# Side-chain substitutions in a minibinder against a DUF4114 protein

The target is a DUF4114 domain-containing protein from Cyanobacteriota.

Target sequence: MNRTFVTSLVAASAASLCLTATEPAHALALRPDLWSTFNSKVNVEGNFLNDAQLTLLNPQSLFWNGVDPVEVFFINEGARYRNQLFYSANGGSSALIFNDISSSKSILSEKDGPLSLGQGVNLGSFSGPTQLDFAIKADGFKNANGYTYGANPAKNPDQLEHLLAFEYFDVVEKQKYVLLAFEDLFGTQQQGSDRDFNDVVFVVRGIQEGAPSQVPEPSVILGMLVVGGGALTLRRRVAEG

Starting binder sequence: QKTPLEEAQEKYKDALNFPPETIRALITYEDLKGLEAKLEELEASGKASPDEIKKAKKSVGIAKRDYALAVARIYQ

Predicted structure:
């Protein structure tokens, strides 16, 4: 067995099969003040719905924004499982993003956890309209038979939500981020899950809720209001229930 | 371990005929009601610490979120 591709950053030194977006040459990391901002929200124990800086999104409706390369950043984890993060594009094959989601500096630290807080992976740009689906494999680093939890609760083994998605707007760089918060435990609270959705948390740059519009509205000259309310416009069309 | 779906089907014989989003709302509703009952018991006992009450209220809040999301998916 060759598991070197499971530590995707190391595999970038090999010329033959390093064709993935695992190249580590940029040492991609989230800006420290942004990491601190997102980490503070994780520590409010997963009740993101009352945070004025976050707008709830439909995690099944995440799309490449058509402009920016997609970048995924690890924020923190509070899980005893050593989870794996995957994505797929337009219903295609799953691709690994993080092989072992654990850190010596996390909320529940692991002595041999390989991730640095704020560490990122560049997924690149896509060749057209692209819907992105994110999922974890619970304890997948240690257990090939671990459950997969994604954005569609009907496909989860317990038929429950395991992924919450929120939009955050960074006013400094004028960039949208999507915060992804996973629950890695099976079942309801009465079955033993705390369901606080802080088990692993990432943020993604370069994606949005809903397919990007091809024709901007001429009346969006009120950029400050539009930027603050962009996700609200999409939420009104989705008819948040 | 039984899935939440299997438990719902055993408890509600008609659950096999419900759409998946309705079954999920039922599952999350039952979780919410069980946790609300636990909070009521703790409050009525007079013996629960403030921290125990706070944790039980947090669990109810989380279950309310889960139920609200399940209901929202029925209307999508």
């Amino acid at each position: 067995m060759n598991r070197t591709f499971v530590t995707s950053l190391v595999a970038a030194s090999a010329a033959s099969l390093c064709l993935t977006a695992t190249e580590p040459a940029h040492a991609l990391a989230l800006r420290p003040d942004l990491w601190s901002t997102f980490n503070s929200k994780v520590n409010v124990e997963g009740n993101f719905l009352n945070d004025a800086q976050l707008t709830l999104l439909n995690p099944q409706s995440l799309f490449w924004n058509g402009v920016d390369p997609v970048e995924v950043f690890f924020i923190n984890e509070g899980a005893r499982y050593r989870n794996q993060l995957f994505y797929s594009a337009n219903g295609g094959s799953s691709a690994l993003i993080f092989n072992d989601i654990s850190s010596s500096k996390s909320i529940l630290s692991e002595k041999d956890g390989p991730l640095s807080l704020g560490q990122g992976v560049n997924l690149g740009s896509f060749s057209g309209p692209t819907q992105l689906d994110f999922a974890i494999k619970a304890d997948g680093f240690k257990n090939a038979n671990g459950y997969t939890y994604g954005a569609n609760p009907a496909k989860n083994p317990d038929q429950l939500e395991h992924l919450l998605a929120f939009e955050y707007f960074d006013v400094v760089e004028k960039q949208k981020y999507v915060l992804l918060a996973f629950e890695d435990l099976f079942g309801t609270q009465q079955q033993g899950s705390d369901r606080d959705f802080n088990d692993v948390v990432f943020v993604v740059r370069g994606i949005q809720e809903g397919a990007p519009s091809q024709v901007p509205e001429p009346s969006v000259i009120l950029g400050m209001l539009v930027v603050g309310g962009g996700a609200l416009t999409l939420r009104r069309r989705v008819a948040e229930g | 371990q039984k899935t939440p779906l299997e438990e719902a089907q055993e408890k509600y014989k008609d659950a096999l005929n419900f759409p998946p989003e309705t079954i999920r709302a039922l599952i999350t509703y039952e979780d919410l009601k069980g946790l609300e009952a636990k909070l009521e018991e703790l409050e009525a006992s007079g013996k629960a610490s403030p921290d125990e009450i706070k944790k039980a209220k947090k669990s109810v809040g989380i279950a309310k979120r889960d139920y609200a999301l399940a209901v929202a998916r029925i209307y999508q």

All structures and effects reported here came from computational prediction, and none was measured.

## 1. R73Y

R73Y, in the binder's third helix, made a poorer predicted binder than the starting design, which remained the current lead. Arg73 had formed a salt bridge with target Glu161, hydrogen-bonded to the backbone of Ala151 and packed against Pro153. Tyrosine kept only a packing contact with Glu161, suggesting that this site favored a flexible, positively charged hydrogen-bond donor.

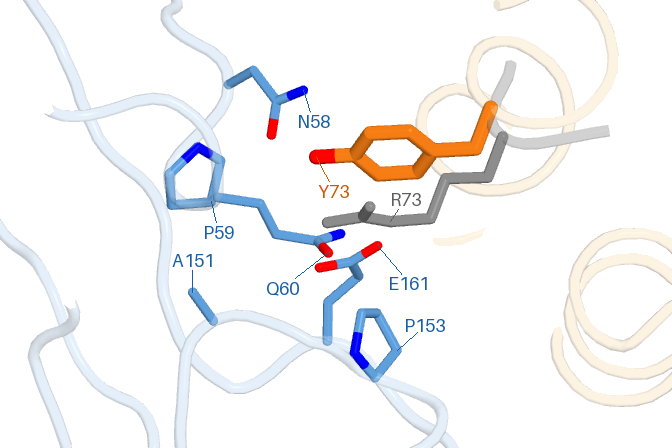
R73Y near target Ala151, Pro153 and Glu161, with the old side chain in gray, the new one in orange and target residues in blue. Here and below, any dashes link polar atoms that lie close in one sampled model; only those that persist from model to model count as bonds in the text.

## 2. D66E

With D66E, also in helix 3, the modelled interaction was essentially unchanged, and the current lead stayed. Both acids packed against target Arg195 and formed a salt bridge with it. The pose shifted and binder Arg65 lost contact with target Leu164 and Phe197, but it also moved away from the like charge of Arg195, which may have compensated.

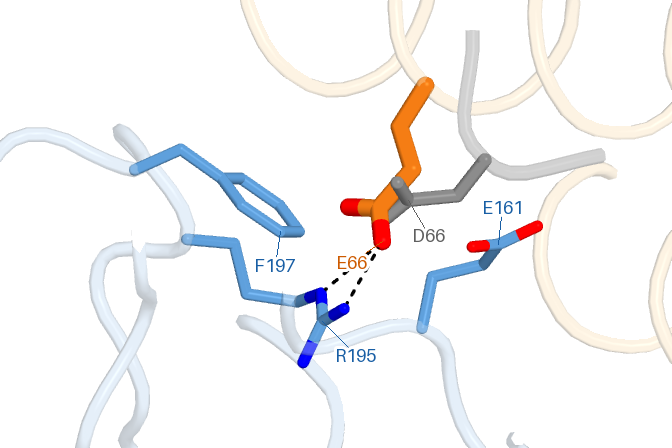
D66E with target Glu161, Arg195 and Phe197.

## 3. K2Y

K2Y, in the binder's N-terminal loop, came out about level in the prediction and was not adopted. Lys2 had only grazed target Phe186 and Gln191. Tyrosine likewise just brushed Phe186, while binder Thr3 lost its contact with that residue. The aromatic ring apparently found little to pack against.

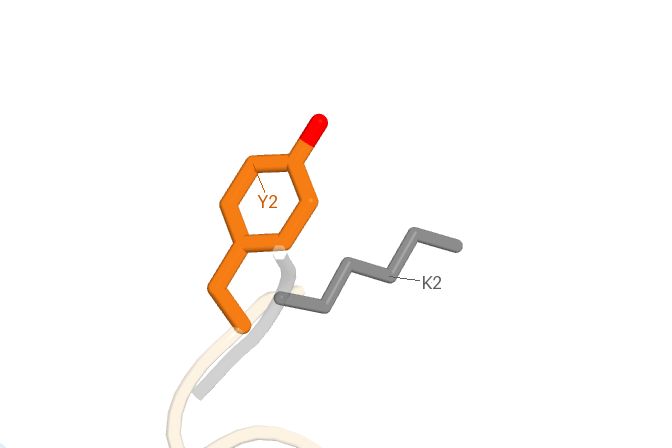
K2Y, with no target residue near enough to be drawn.

## 4. R24T

R24T, in helix 2, was predicted to stabilize the complex, and this candidate became the current lead. Arg24 had lain against target Pro153 and Gln159. Threonine preserved the hydrogen bond to the Gln159 backbone but packed against Leu160 instead.

The pose shifted: binder Pro20 reached target Ala154, Ile27 met Leu160, and Asp31 gained a hydrogen bond to Thr188, while contacts near the binder's N-terminus were lost. The shorter side chain may have let helix 2 settle more snugly against the target.

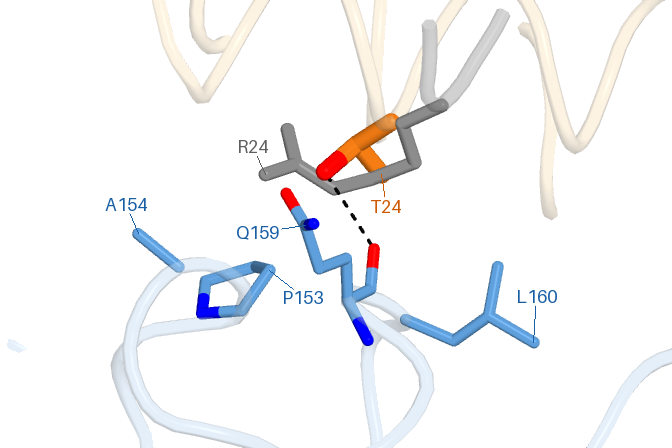
R24T beside target Pro153, Ala154, Gln159 and Leu160.

## 5. E21K+L26K

The modelled interaction grew stronger with E21K+L26K, and both substitutions entered the current lead. Neither position 21, in a loop, nor position 26, in helix 2, touched the target consistently before or after.

The pose moved again. Binder Gln1 now met target Ala52, and Thr3 packed against Asn50 and hydrogen-bonded to the Leu49 backbone, although a salt bridge between binder Lys58 and target Glu45 was among the losses. The added positive charge might have acted indirectly, but the contacts gave no clear explanation, and neither lysine could be credited alone.

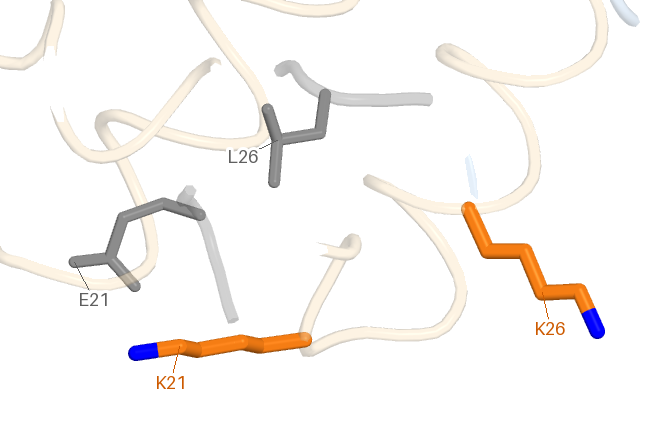
E21K+L26K, with the old binder laid onto the new pose and no target residue close enough to show.

## 6. D31T+A63L

D31T+A63L, spanning helices 2 and 3, was expected to be a much weaker binder and was discarded. Binder Asp31 had made hydrogen bonds to target Thr188 and Gln190, while Ala63 sat at the fringe of Gln189. The candidate could not be placed reliably on the target, so its new contacts were unknown. Removal of the carboxylate, crowding by leucine, or both could have been responsible.

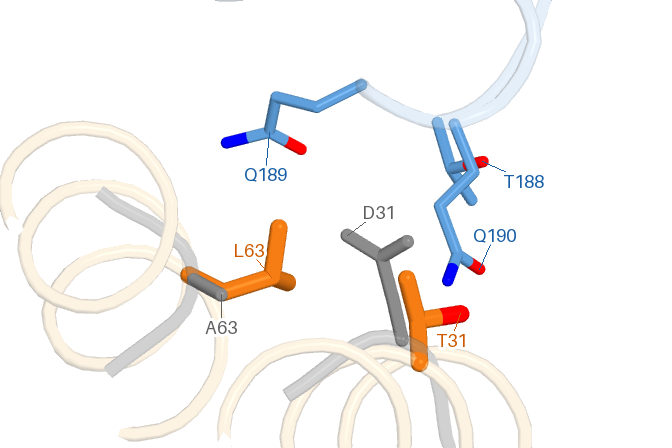
D31T+A63L with target Thr188, Gln189 and Gln190.

## 7. E30R

E30R, a charge reversal in helix 2, came out behind the current lead in the prediction and was dropped. Glutamate and arginine each made only glancing contact with target Gln190, so the contacts did not account for the difference.

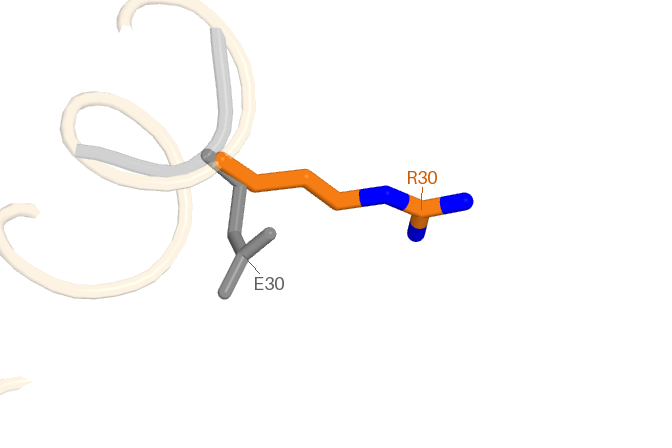
E30R, with no target residue within drawing range.

## 8. S59H+L69E

S59H+L69E, both in helix 3, was predicted to destabilize the complex severely, leaving the current lead in place. Histidine kept the hydrogen bond from the binder's backbone to target Gln189 but lost the one made by the serine side chain. Leu69 had packed against target Leu49, whereas glutamate lost that contact and brought a negative charge close to Glu161. Binder Arg73 and Gln76 also parted from target Gln60 and Asn58, respectively. Charge repulsion was a plausible cause, but the two substitutions were not separated.

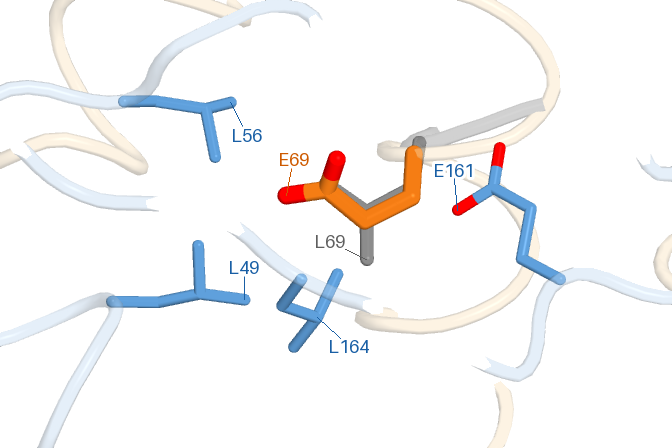
L69E among target Leu49, Leu56, Glu161 and Leu164.

## 9. E30D+K38E

The helix 2 pair E30D+K38E weakened the modelled interaction and was not retained. Asp30, like the glutamate before it, scarcely reached target Gln190. Glu38 formed a hydrogen bond to Gln190, which lysine had only skimmed, but binder Asp31 lost hydrogen bonds to the same residue. This may have been an unfavorable exchange, although the shorter acid at position 30 could also have contributed.

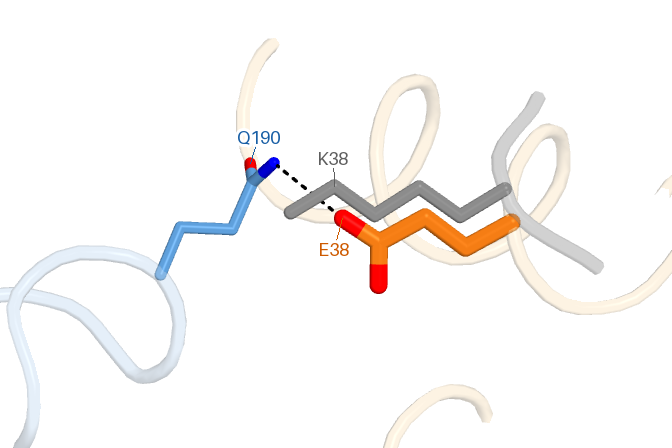
K38E next to target Gln190.

## 10. E30V

E30V gave a poorer predicted binder, so the current lead kept its glutamate. Valine too remained at the margin of target Gln190. Elsewhere, binder Gln1 and Thr3 lost contacts with target Leu49, Asn50 and Ala52, while Glu7, Tyr12 and Asp66 gained others. Every candidate that replaced Glu30 had fallen behind, for reasons its direct contacts did not reveal.

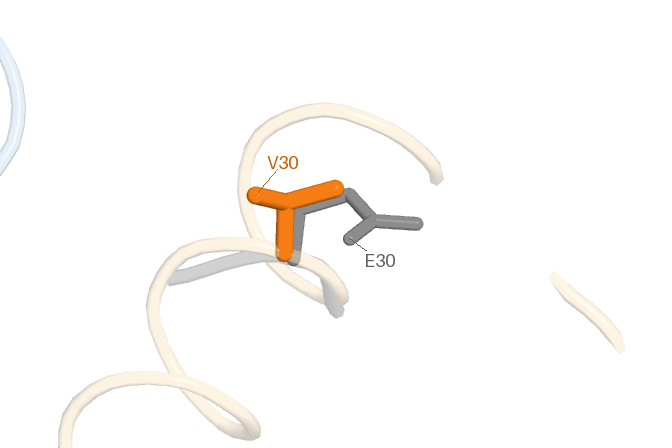
E30V, with no target residue close enough to appear.

## 11. Q1R+I27A

Q1R+I27A, altering the N-terminus and helix 2, was expected to be a weaker binder than the current lead and was set aside. Binder Gln1 had packed against target Ala52, and Ile27 against Leu160; both contacts became marginal. Binder Thr24 also lost touch with target Pro153. Alanine was probably too small to cover Leu160, but its effect could not be distinguished from that of the arginine.

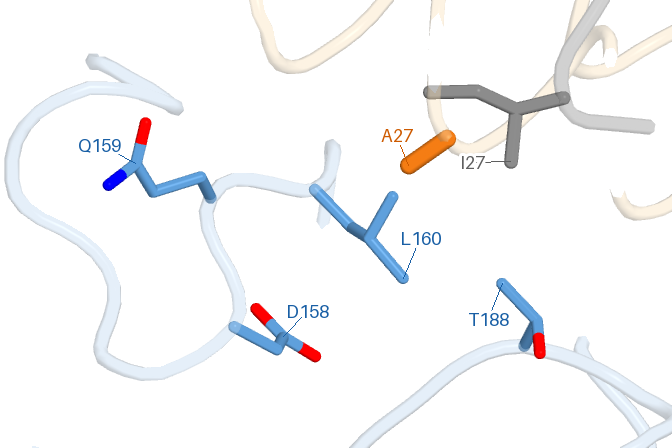
I27A with target Asp158, Gln159, Leu160 and Thr188.

## 12. Q1W

Q1W was predicted to destabilize the complex and was not carried forward. Tryptophan, like arginine before it, only brushed target Ala52, against which glutamine had packed. New contacts from binder Pro4 to target Asp51 and from Asp66 to Arg195 did not make up the difference. A large side chain may have fitted poorly at this terminus.

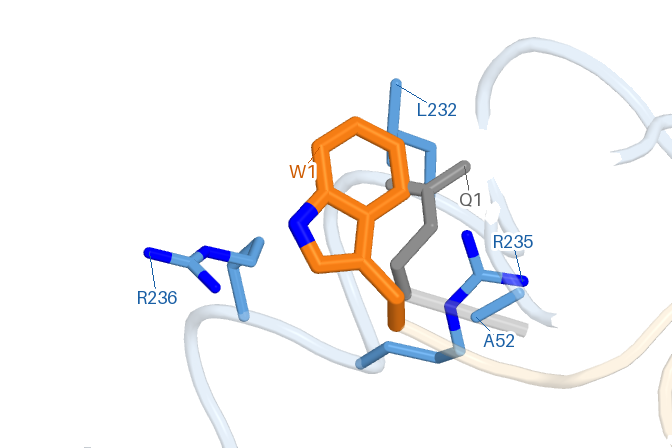
Q1W, with the old binder laid onto the new pose, and target Ala52, Leu232, Arg235 and Arg236.

## 13. L69F

L69F, in helix 3, came out ahead in the prediction and became the current lead. Leucine had touched target Leu49, whereas phenylalanine packed against Leu56, Leu164 and Phe166. The broad ring probably filled this hydrophobic patch more completely. The binder's N-terminal residues also rearranged, giving up contacts with target Leu49 and gaining others with Asn50 and Asp51.

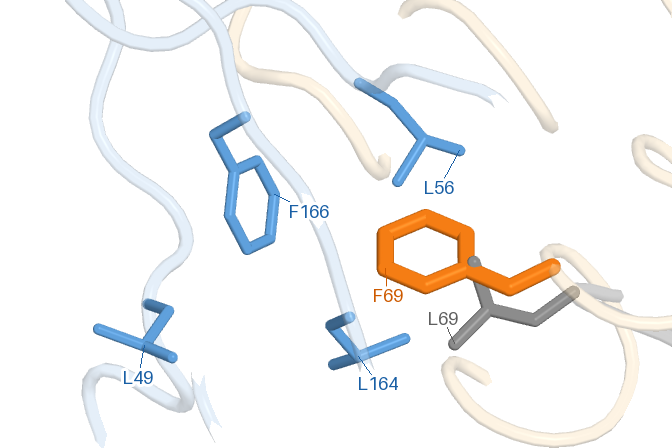
L69F among target Leu49, Leu56, Leu164 and Phe166.

## 14. F69R

F69R made the modelled interaction far weaker, and phenylalanine was retained. Arginine formed a salt bridge with target Glu161 and still touched Leu164, but lost Leu56 and Phe166. The pose shifted, costing binder Thr3 and Pro4 contacts with target Asn50 and Asp51. Candidates with either charge at position 69 had now fared badly, suggesting that nonpolar packing mattered more here than an ion pair.

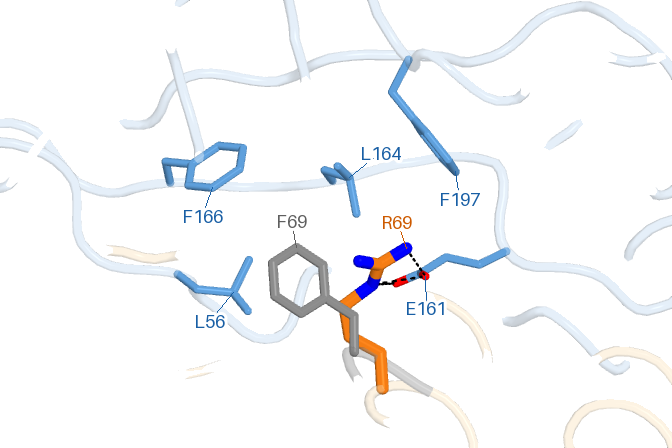
F69R with target Leu56, Glu161, Leu164, Phe166 and Phe197.

## 15. I62Q

I62Q, in helix 3, yielded a much poorer predicted binder, and the current lead stood. Ile62 had packed against target Gln189 and Arg195. Glutamine came only loosely near these residues, Asp194 and Asp196, and the binder's N-terminal contacts slipped from Asn50 and Asp51 toward Leu49. Although the surrounding residues were polar, their side chains had nonpolar stems, which probably suited branched isoleucine better than a flexible amide.

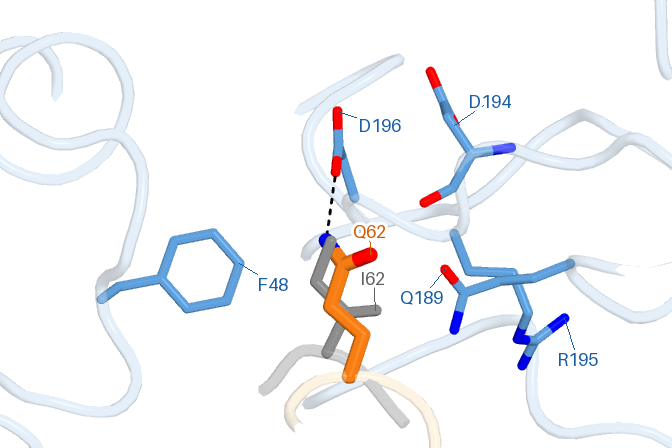
I62Q with target Phe48, Gln189, Asp194, Arg195 and Asp196.

## The final design and the target's preferences

The best design was candidate 13, carrying E21K+R24T+L26K+L69F. It was expected to be a far stronger binder than the starting design, and its interface was modelled with confidence.

Final binder sequence: QKTPLEEAQEKYKDALNFPPKTITAKITYEDLKGLEAKLEELEASGKASPDEIKKAKKSVGIAKRDYAFAVARIYQ

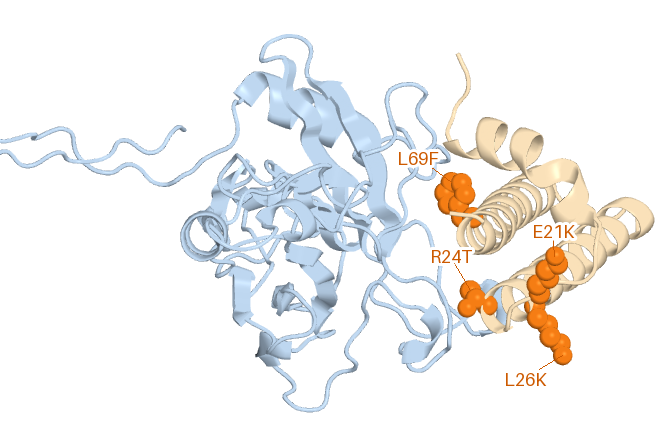
The final complex, with the target in pale blue, the binder in pale orange and the side chains that differ from the start as orange spheres.

On helix 3, the predictions favored an aromatic ring at binder position 69 against target Leu56, Leu164 and Phe166, and a branched hydrophobic residue at 62 against Gln189 and Arg195. They favored arginine at 73, paired with target Glu161, and accepted either acid at 66, opposite Arg195.

On helix 2, they favored compact threonine at 24, beside target Leu160. Binder Ile27 covered that same leucine, while Asp31 and, on helix 3, Ser59 hydrogen-bonded to the target's Thr188–Gln190 segment. These three appeared worth preserving, although each was changed only alongside another residue. The lysines at 21 and 26 were favored as a pair, as was glutamate at 30, without a clear structural reason.

The predictions argued against charge at 69, glutamine at 62, tyrosine at 73 and bulk at position 1, and against gaining a polar contact at the cost of established packing or hydrogen bonds.